User: The target is a DUF427 domain-containing protein from Caulobacterales.

Target sequence: MTKPDPNHPITVAPATTRWRAVFGGHVIADSADALVLNEKAYPPVIYFPREDVEMVFLSRTDRRTHCPHKGDAAYYTIARDGRIAENAVWTYETPYDHVAPIAGRLAFYPDQVELHAVDDAAVNPHHRETDVDAIVQHTDAGDGRSQREHWPANVETPGLDGGGR

Starting minibinder sequence: SEELIKRMEEVAEKLKEKLKPFKEVKMIFVRKVEPKDIVIAVEDDEDYFEVKEKLKPIIRKEKKGVGVSIWRLPKREEDRKKLESQA

Here is the predicted structure of the unmutated complex.
Amino acid sequence: MTKPDPNHPITVAPATTRWRAVFGGHVIADSADALVLNEKAYPPVIYFPREDVEMVFLSRTDRRTHCPHKGDAAYYTIARDGRIAENAVWTYETPYDHVAPIAGRLAFYPDQVELHAVDDAAVNPHHRETDVDAIVQHTDAGDGRSQREHWPANVETPGLDGGGR
Amino acid sequence: SEELIKRMEEVAEKLKEKLKPFKEVKMIFVRKVEPKDIVIAVEDDEDYFEVKEKLKPIIRKEKKGVGVSIWRLPKREEDRKKLESQA
Repeated sequence: MTKPDPNHPITVAPATTRWRAVFGGHVIADSADALVLNEKAYPPVIYFPREDVEMVFLSRTDRRTHCPHKGDAAYYTIARDGRIAENAVWTYETPYDHVAPIAGRLAFYPDQVELHAVDDAAVNPHHRETDVDAIVQHTDAGDGRSQREHWPANVETPGLDGGGR
Repeated sequence: SEELIKRMEEVAEKLKEKLKPFKEVKMIFVRKVEPKDIVIAVEDDEDYFEVKEKLKPIIRKEKKGVGVSIWRLPKREEDRKKLESQA
């Protein structure tokens, strides 16, 4: 849909917290500038600005999907420390106008990447690196798909087979 | 494609100049493999997030539409070697 659909509400707003994405024990995204996309009653999706993502560990793939409400999604595979999460990251490079703020931002599937809302004041604002290490040390560092239990899966979008939300 | 790489190298050189005051910035390079981003490697210490936030407005002003990524300079040797291989 190139125009808003009142029967399929989508909102995009700045996140109120810092967000981190962790893969195989490594922080791969860390942003105070993330956007939260809410679509119908689906779980929220966090969209990270590209500059806040460690792109050196991401490889563009041939996967493409189409969302009738957001546009065409492109995908990346994460590879770090011998662990691979295929097509675990999506982006809308040219989304439709009503979701334009997410253009070029990256979102992660939470069954493959651990996503955290981080309140620096609540965790210890003087130990930023330690906060990340402490969170990470309790996650499975296996084959790169160990993080899904931390956040609900966000692949439940109706009408789009395997597409990004 | 050759025009994009040349443009990216020009942006990378401008970023090296503008980011010179930040001692925490350890490397700036155009990545050899896809996706071809300018990578800025920043010291991974207690100031990392604060430094990154200071860099972002400068990067946004200078990047002229090319992809730029800020990366925590890895503590692990294997990860450092991977970064250096892309420089």

Advisor: All structures and binding effects here are model predictions, not experimental findings.

User: With K52R, does the binder attach to the target better than before?

Advisor: No, it is predicted to attach less well. Lys52, in the binder's second helix, hydrogen-bonds to the backbone of target Asp30 and forms a salt bridge with target Asp52. The mutant cannot be placed reliably on the target. Arginine keeps the charge, so its broader tip may be the problem.

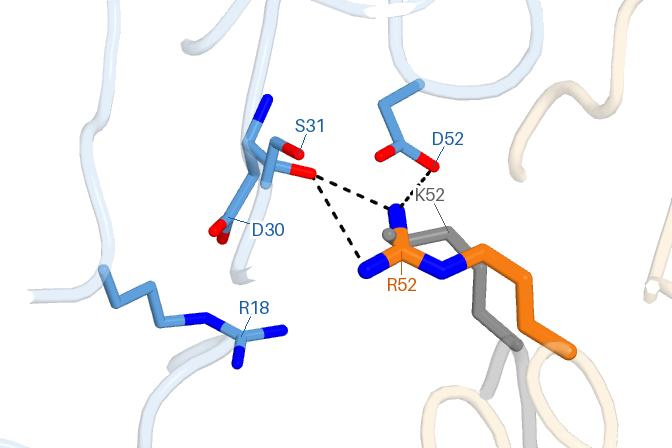
K52R near target Arg18, Asp30, Ser31 and Asp52, with the old side chain gray, the new one orange and target residues blue. Dashes in these pictures mark polar contacts in a single prediction; some don't hold up in repeat predictions, and the text doesn't count them.

User: Is the W71L mutant an improvement over the incumbent, the best design so far?

Advisor: No, it is a predicted step backward. Trp71, on the binder's third strand, rests against target Glu54, Val56 and Phe57. Leucine is hydrophobic too, but smaller and unable to hydrogen-bond through its side chain, and the modelled binding arrangement becomes uncertain.

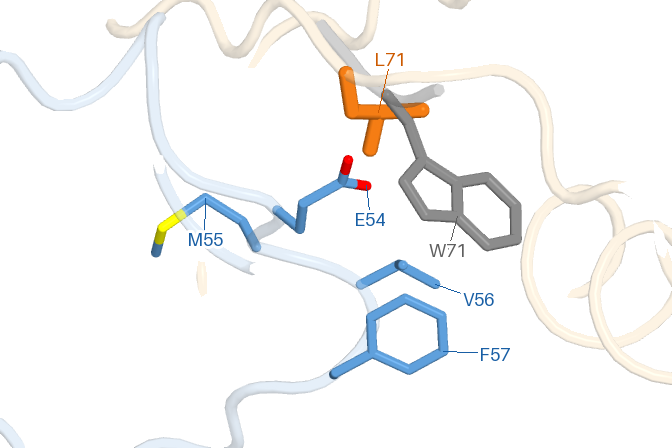
W71L beside target Glu54, Met55, Val56 and Phe57.

User: Would K63V be a gain or a loss for binding?

Advisor: A predicted loss. Lys63, in the binder's second helix, forms a salt bridge with target Glu51. Valine is short and uncharged, so it cannot keep that pairing, which may be why no dependable complex emerges.

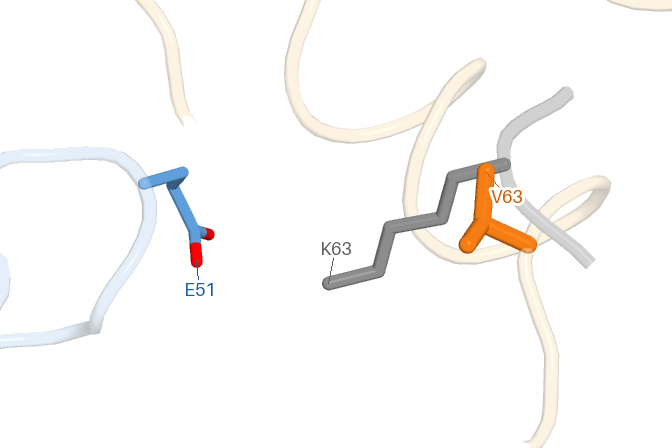
K63V with target Glu51.

User: Does K82F make the binder attach better?

Advisor: Yes, it attaches better in the model. Lys82, in the binder's third helix, lies against target Phe57 and hydrogen-bonds to the backbone of target Ala79. Phenylalanine gives up that bond but touches both Val56 and Phe57, a hydrophobic patch that plausibly suits its ring. Elsewhere, binder Lys56 stops packing against target Glu51. This mutant becomes the incumbent.

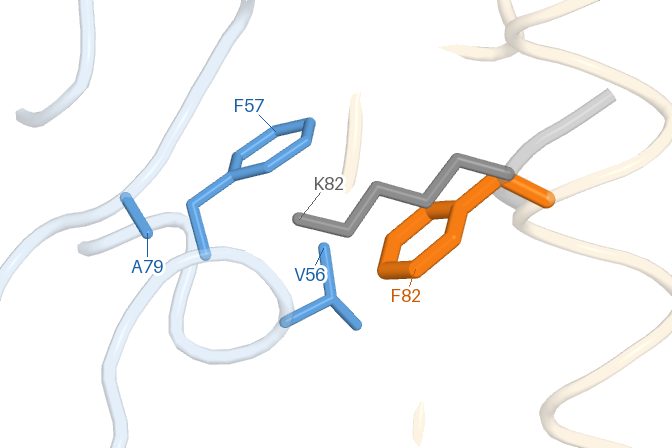
K82F beside target Val56, Phe57 and Ala79.

User: Does I70Y improve on that incumbent?

Advisor: No, it is predicted to be a large step backward. Ile70, on the binder's third strand, makes a backbone-to-backbone hydrogen bond with target Glu51. Tyrosine could make the same bond, yet the mutant has no trustworthy placement. Its bulk may disturb how the strand sits.

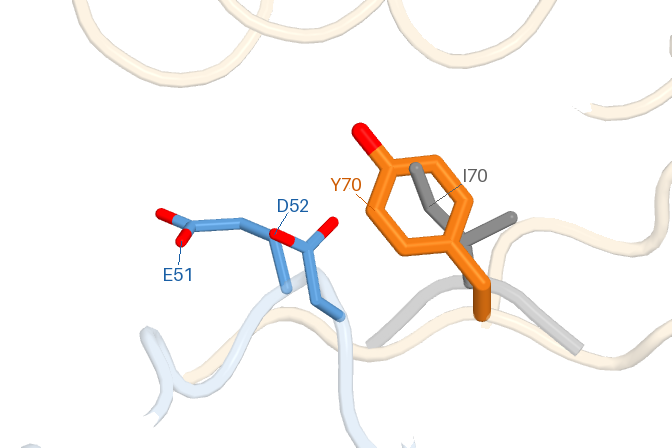
I70Y laid onto the earlier design's pose, near target Glu51 and Asp52.

User: Is R72K a gain or a loss?

Advisor: A large loss, by prediction. In the incumbent, Arg72 on the binder's third strand only grazes target Val27, Asp30 and Glu54, although it forms a salt bridge with Asp30 in the starting design. Lysine preserves the charge, but the complex becomes uncertain. Such light contacts do not explain so large an effect.

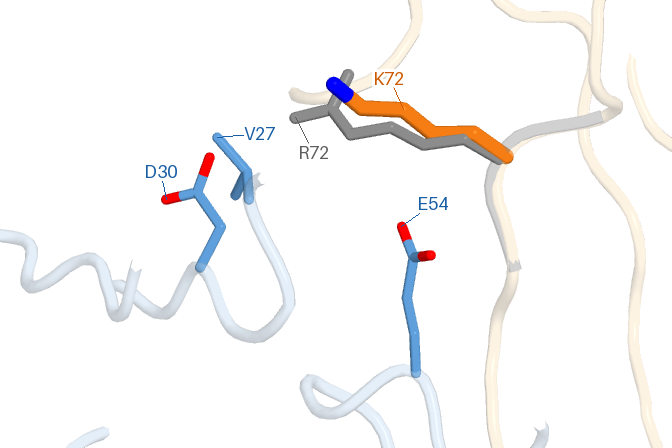
R72K laid onto the earlier design's pose, near target Val27, Asp30 and Glu54.

User: Does the binder attach better after S69R?

Advisor: No, it is expected to attach far less well. Ser69, also on the binder's third strand, hydrogen-bonds to the backbone of target Val53 and Met55 and nestles against Met55. The model finds no convincing fit with arginine, probably because a site this close to the target's backbone has little room.

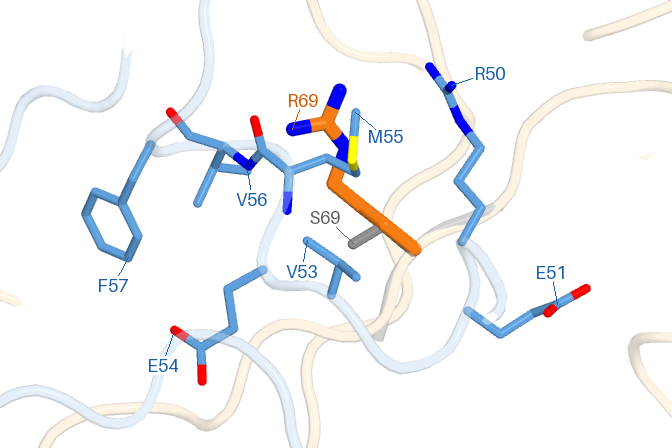
S69R laid onto the earlier design's pose, with target Arg50, Glu51 and Val53 through Phe57.

User: Is the R31F mutant an improvement?

Advisor: No, it is a major step backward in the predictions. From a binder loop, Arg31 hydrogen-bonds to the backbone of target Met55 and Val56 and leans on Val56. A phenyl ring could offer packing but cannot donate those bonds, and the binder's position is left in doubt.

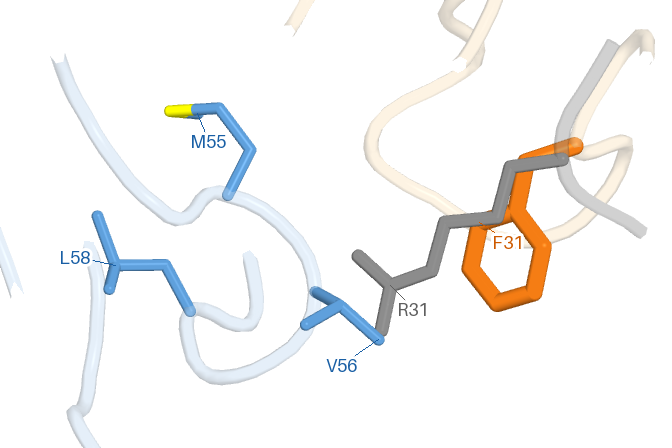
R31F near target Met55, Val56 and Leu58.

User: Would D37R be a gain or a loss?

Advisor: A heavy predicted loss. Asp37, in a binder loop, forms a salt bridge with target Arg50 and touches Met55. Reversing the charge likely turns attraction into repulsion, and no reliable complex is modelled.

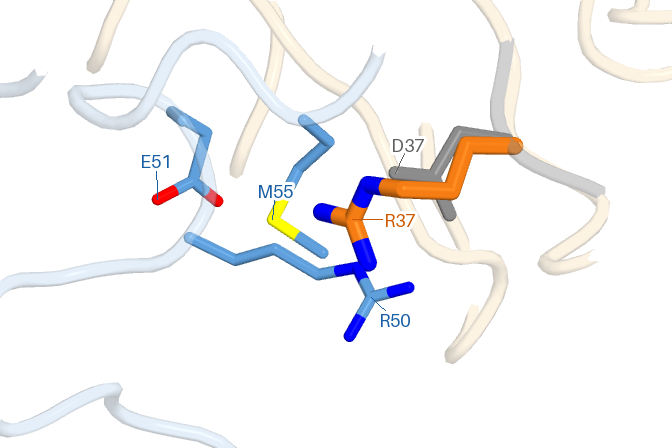
D37R laid onto the earlier design's pose, near target Arg50, Glu51 and Met55.

User: Does E34R help the binder attach?

Advisor: No, predicted attachment is much poorer. Glu34, in a binder loop, merely brushes target Leu58, yet with arginine the binder has no clear placement. The contacts do not account for this.

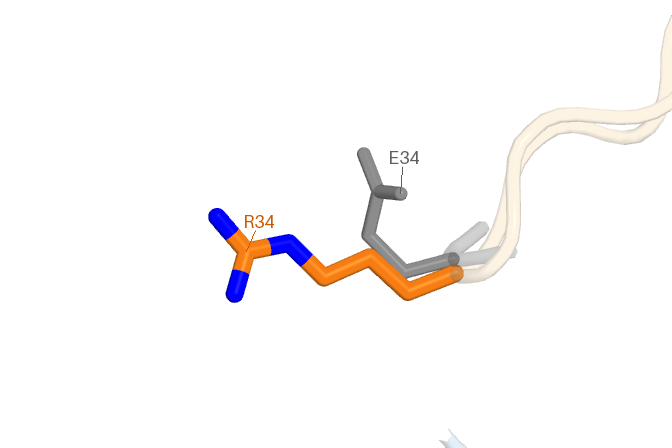
E34R, with no target residue close enough to be drawn.

User: Is D37V an improvement over the incumbent?

Advisor: No, it is a computed step backward, though milder than D37R. Valine might still touch target Met55, but it cannot form the salt bridge with target Arg50, and the complex is again uncertain. Together, the two mutants suggest that removing this negative charge hurts and reversing it hurts more.

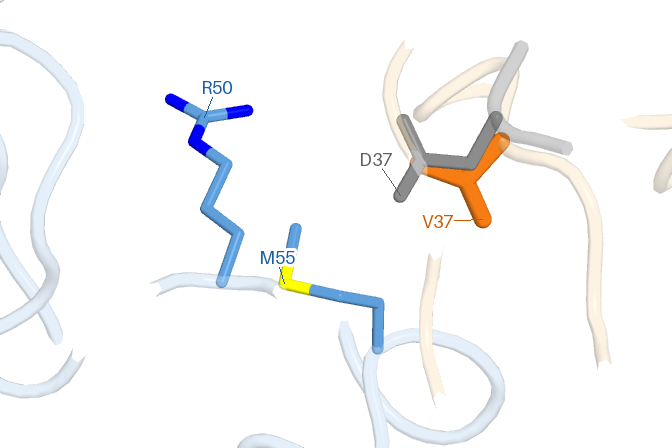
D37V near target Arg50 and Met55.

User: Would K63Y be a gain or a loss?

Advisor: A large predicted loss. Like valine, tyrosine lacks the charge that pairs binder Lys63 with target Glu51, and it gives no dependable binding arrangement. Both results point to that salt bridge mattering, and the bulky ring may add a further cost.

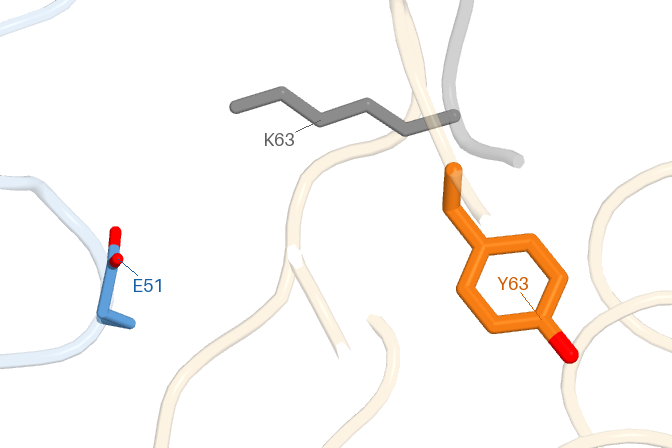
K63Y with target Glu51.

User: With F49L, does the binder attach better?

Advisor: No, it attaches far less well in the model. Phe49, in the binder's second helix, sits against target Arg18, Asp30 and Ala32. The leucine mutant cannot be positioned with confidence. A flat aromatic face probably covers this surface, particularly the arginine, better than a smaller branched chain.

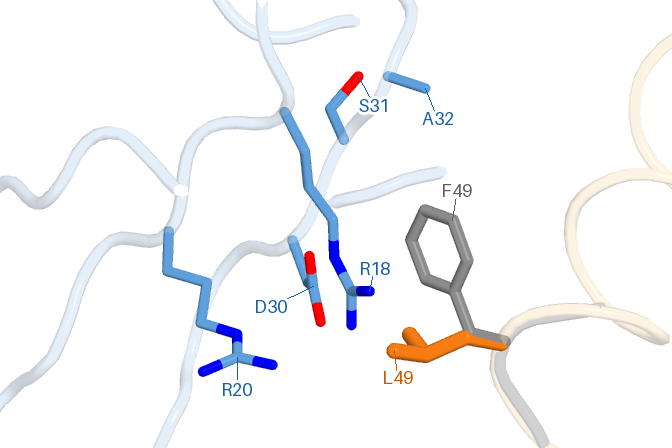
F49L laid onto the earlier design's pose, near target Arg18, Arg20, Asp30, Ser31 and Ala32.

User: Does R31N improve on the incumbent?

Advisor: No, it is predicted to be a big step backward, with no well-defined complex. Asparagine can donate hydrogen bonds, but is probably too short to reach the backbone of target Met55 and Val56 as binder Arg31 does. Taken with R31F, this suggests the position needs both length and hydrogen-bond donors.

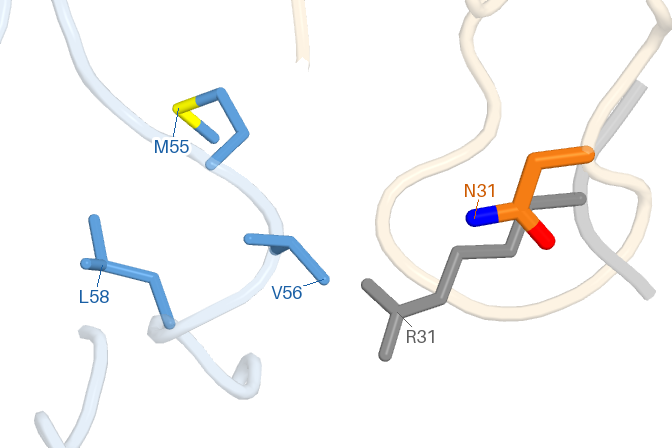
R31N near target Met55, Val56 and Leu58.

User: Is F82R a gain or a loss?

Advisor: A predicted gain, and it becomes the incumbent, replacing the earlier change at this position. Binder Phe82 packs against target Val56 and Phe57, whereas arginine makes no consistent target contact in this mutant. Meanwhile, binder Arg72 regains a backbone hydrogen bond to target Glu54. The local contacts do not explain the gain, but they suggest that hydrophobic packing at position 82 is dispensable.

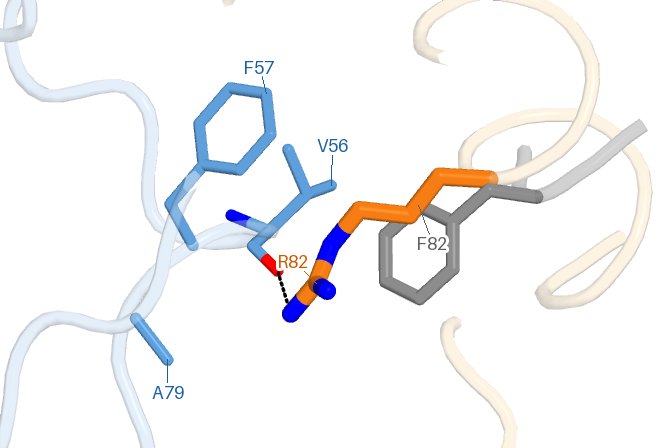
F82R beside target Val56, Phe57 and Ala79.

User: Does the binder attach better with S69F added?

Advisor: No, it is expected to attach much less well. In this incumbent, binder Ser69 lies against target Met55. Phenylalanine might seem a good partner for methionine, but yields no credible placement. As with S69R, a large side chain seems not to fit here.

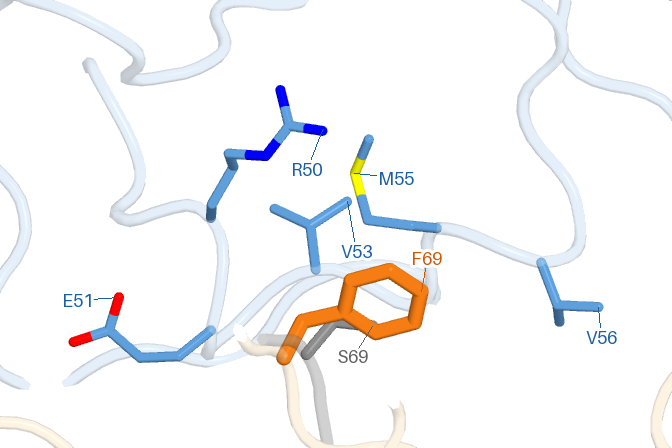
S69F among target Arg50, Glu51, Val53, Met55 and Val56.

User: Is the L73V mutant an improvement?

Advisor: No, it is a predicted step backward. Position 73 is in the loop after the binder's third strand, and neither leucine nor valine keeps a lasting contact with the target. The contacts offer no explanation, though the binder's own packing could be affected.

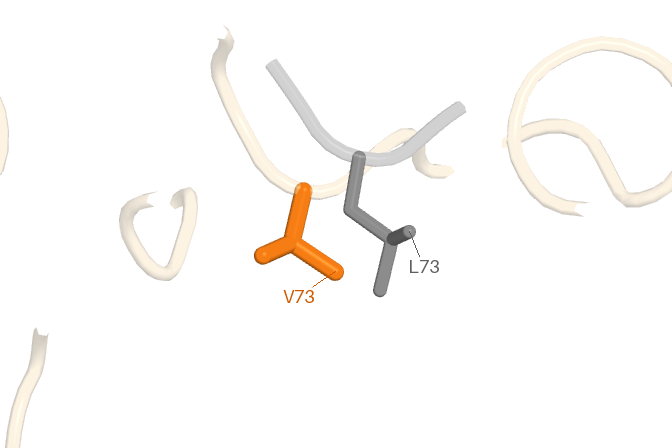
L73V, with no target residue close enough to be drawn.

User: Would W71S be a gain or a loss?

Advisor: A large predicted gain, and the change is kept. In the incumbent, binder Trp71 hydrogen-bonds to target Glu54 and packs against Glu54, Val56 and Phe57. Serine sheds the packing but keeps a hydrogen bond to Glu54. Nearby, binder Val68 gains a backbone-to-backbone bond with target Glu51, and binder Ser69 recovers its bonds to the backbone of target Val53 and Met55. Binder Asp79 also no longer sits close to the like-charged target Asp81.

A small polar residue may let the strand settle closer. That would fit W71L, tested on the starting design, since leucine keeps some bulk and cannot make the side-chain bond.

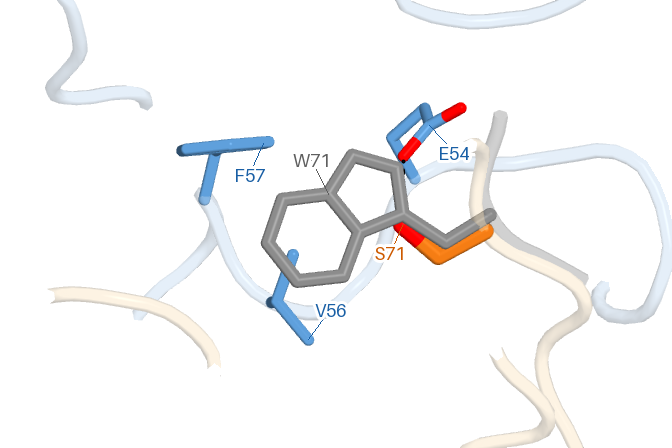
W71S beside target Glu54, Val56 and Phe57.

User: Which design is best overall?

Advisor: The one carrying W71S and K82R, the latter reached by way of phenylalanine. It is predicted to bind far better than the starting design, with a confidently modelled interface.

Final sequence: SEELIKRMEEVAEKLKEKLKPFKEVKMIFVRKVEPKDIVIAVEDDEDYFEVKEKLKPIIRKEKKGVGVSISRLPKREEDRKRLESQA

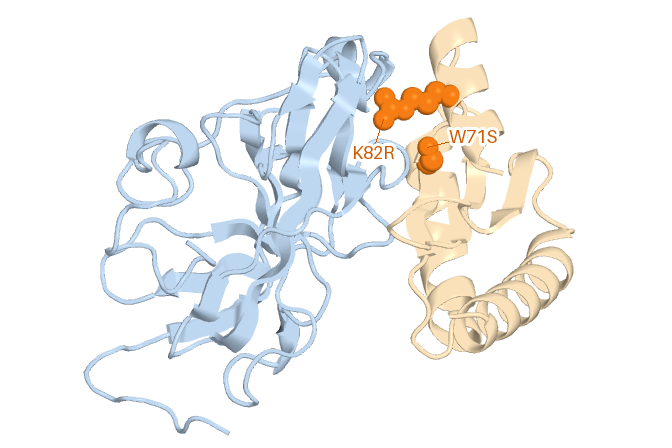
The whole final complex, with the target pale blue, the binder pale orange and the side chains that differ from the start as orange spheres.

User: What does this target want from a binder?

Advisor: The predictions favor a strand, binder residues 68 to 72, hydrogen-bonded along the target's loop from Glu51 to Met55. They favor small polar serines at 69 and 71, with isoleucine and arginine retained at 70 and 72.

Around that strand, the binder does best with a long hydrogen-bond donor, Arg31, reaching the target's backbone at Met55, an acidic Asp37 facing target Arg50, and an aromatic Phe49 against target Arg18 and Asp30. Binder Lys52 and Lys63 pair with target Asp52 and Glu51. Binder Lys56 and Arg60 add salt bridges to the same acidic region, though neither is tested by a change. Arginine is preferred at 82, and in the final model it contacts target Phe57 and Ala79.

The predictions disfavor bulky replacements at 69 and 70, leucine at 71, and loss of the charge at 37 or 63. They also warn against assuming that a change is harmless because it is conservative, like K52R, R72K and F49L, or because the residue makes little target contact, like binder Glu34 and Leu73.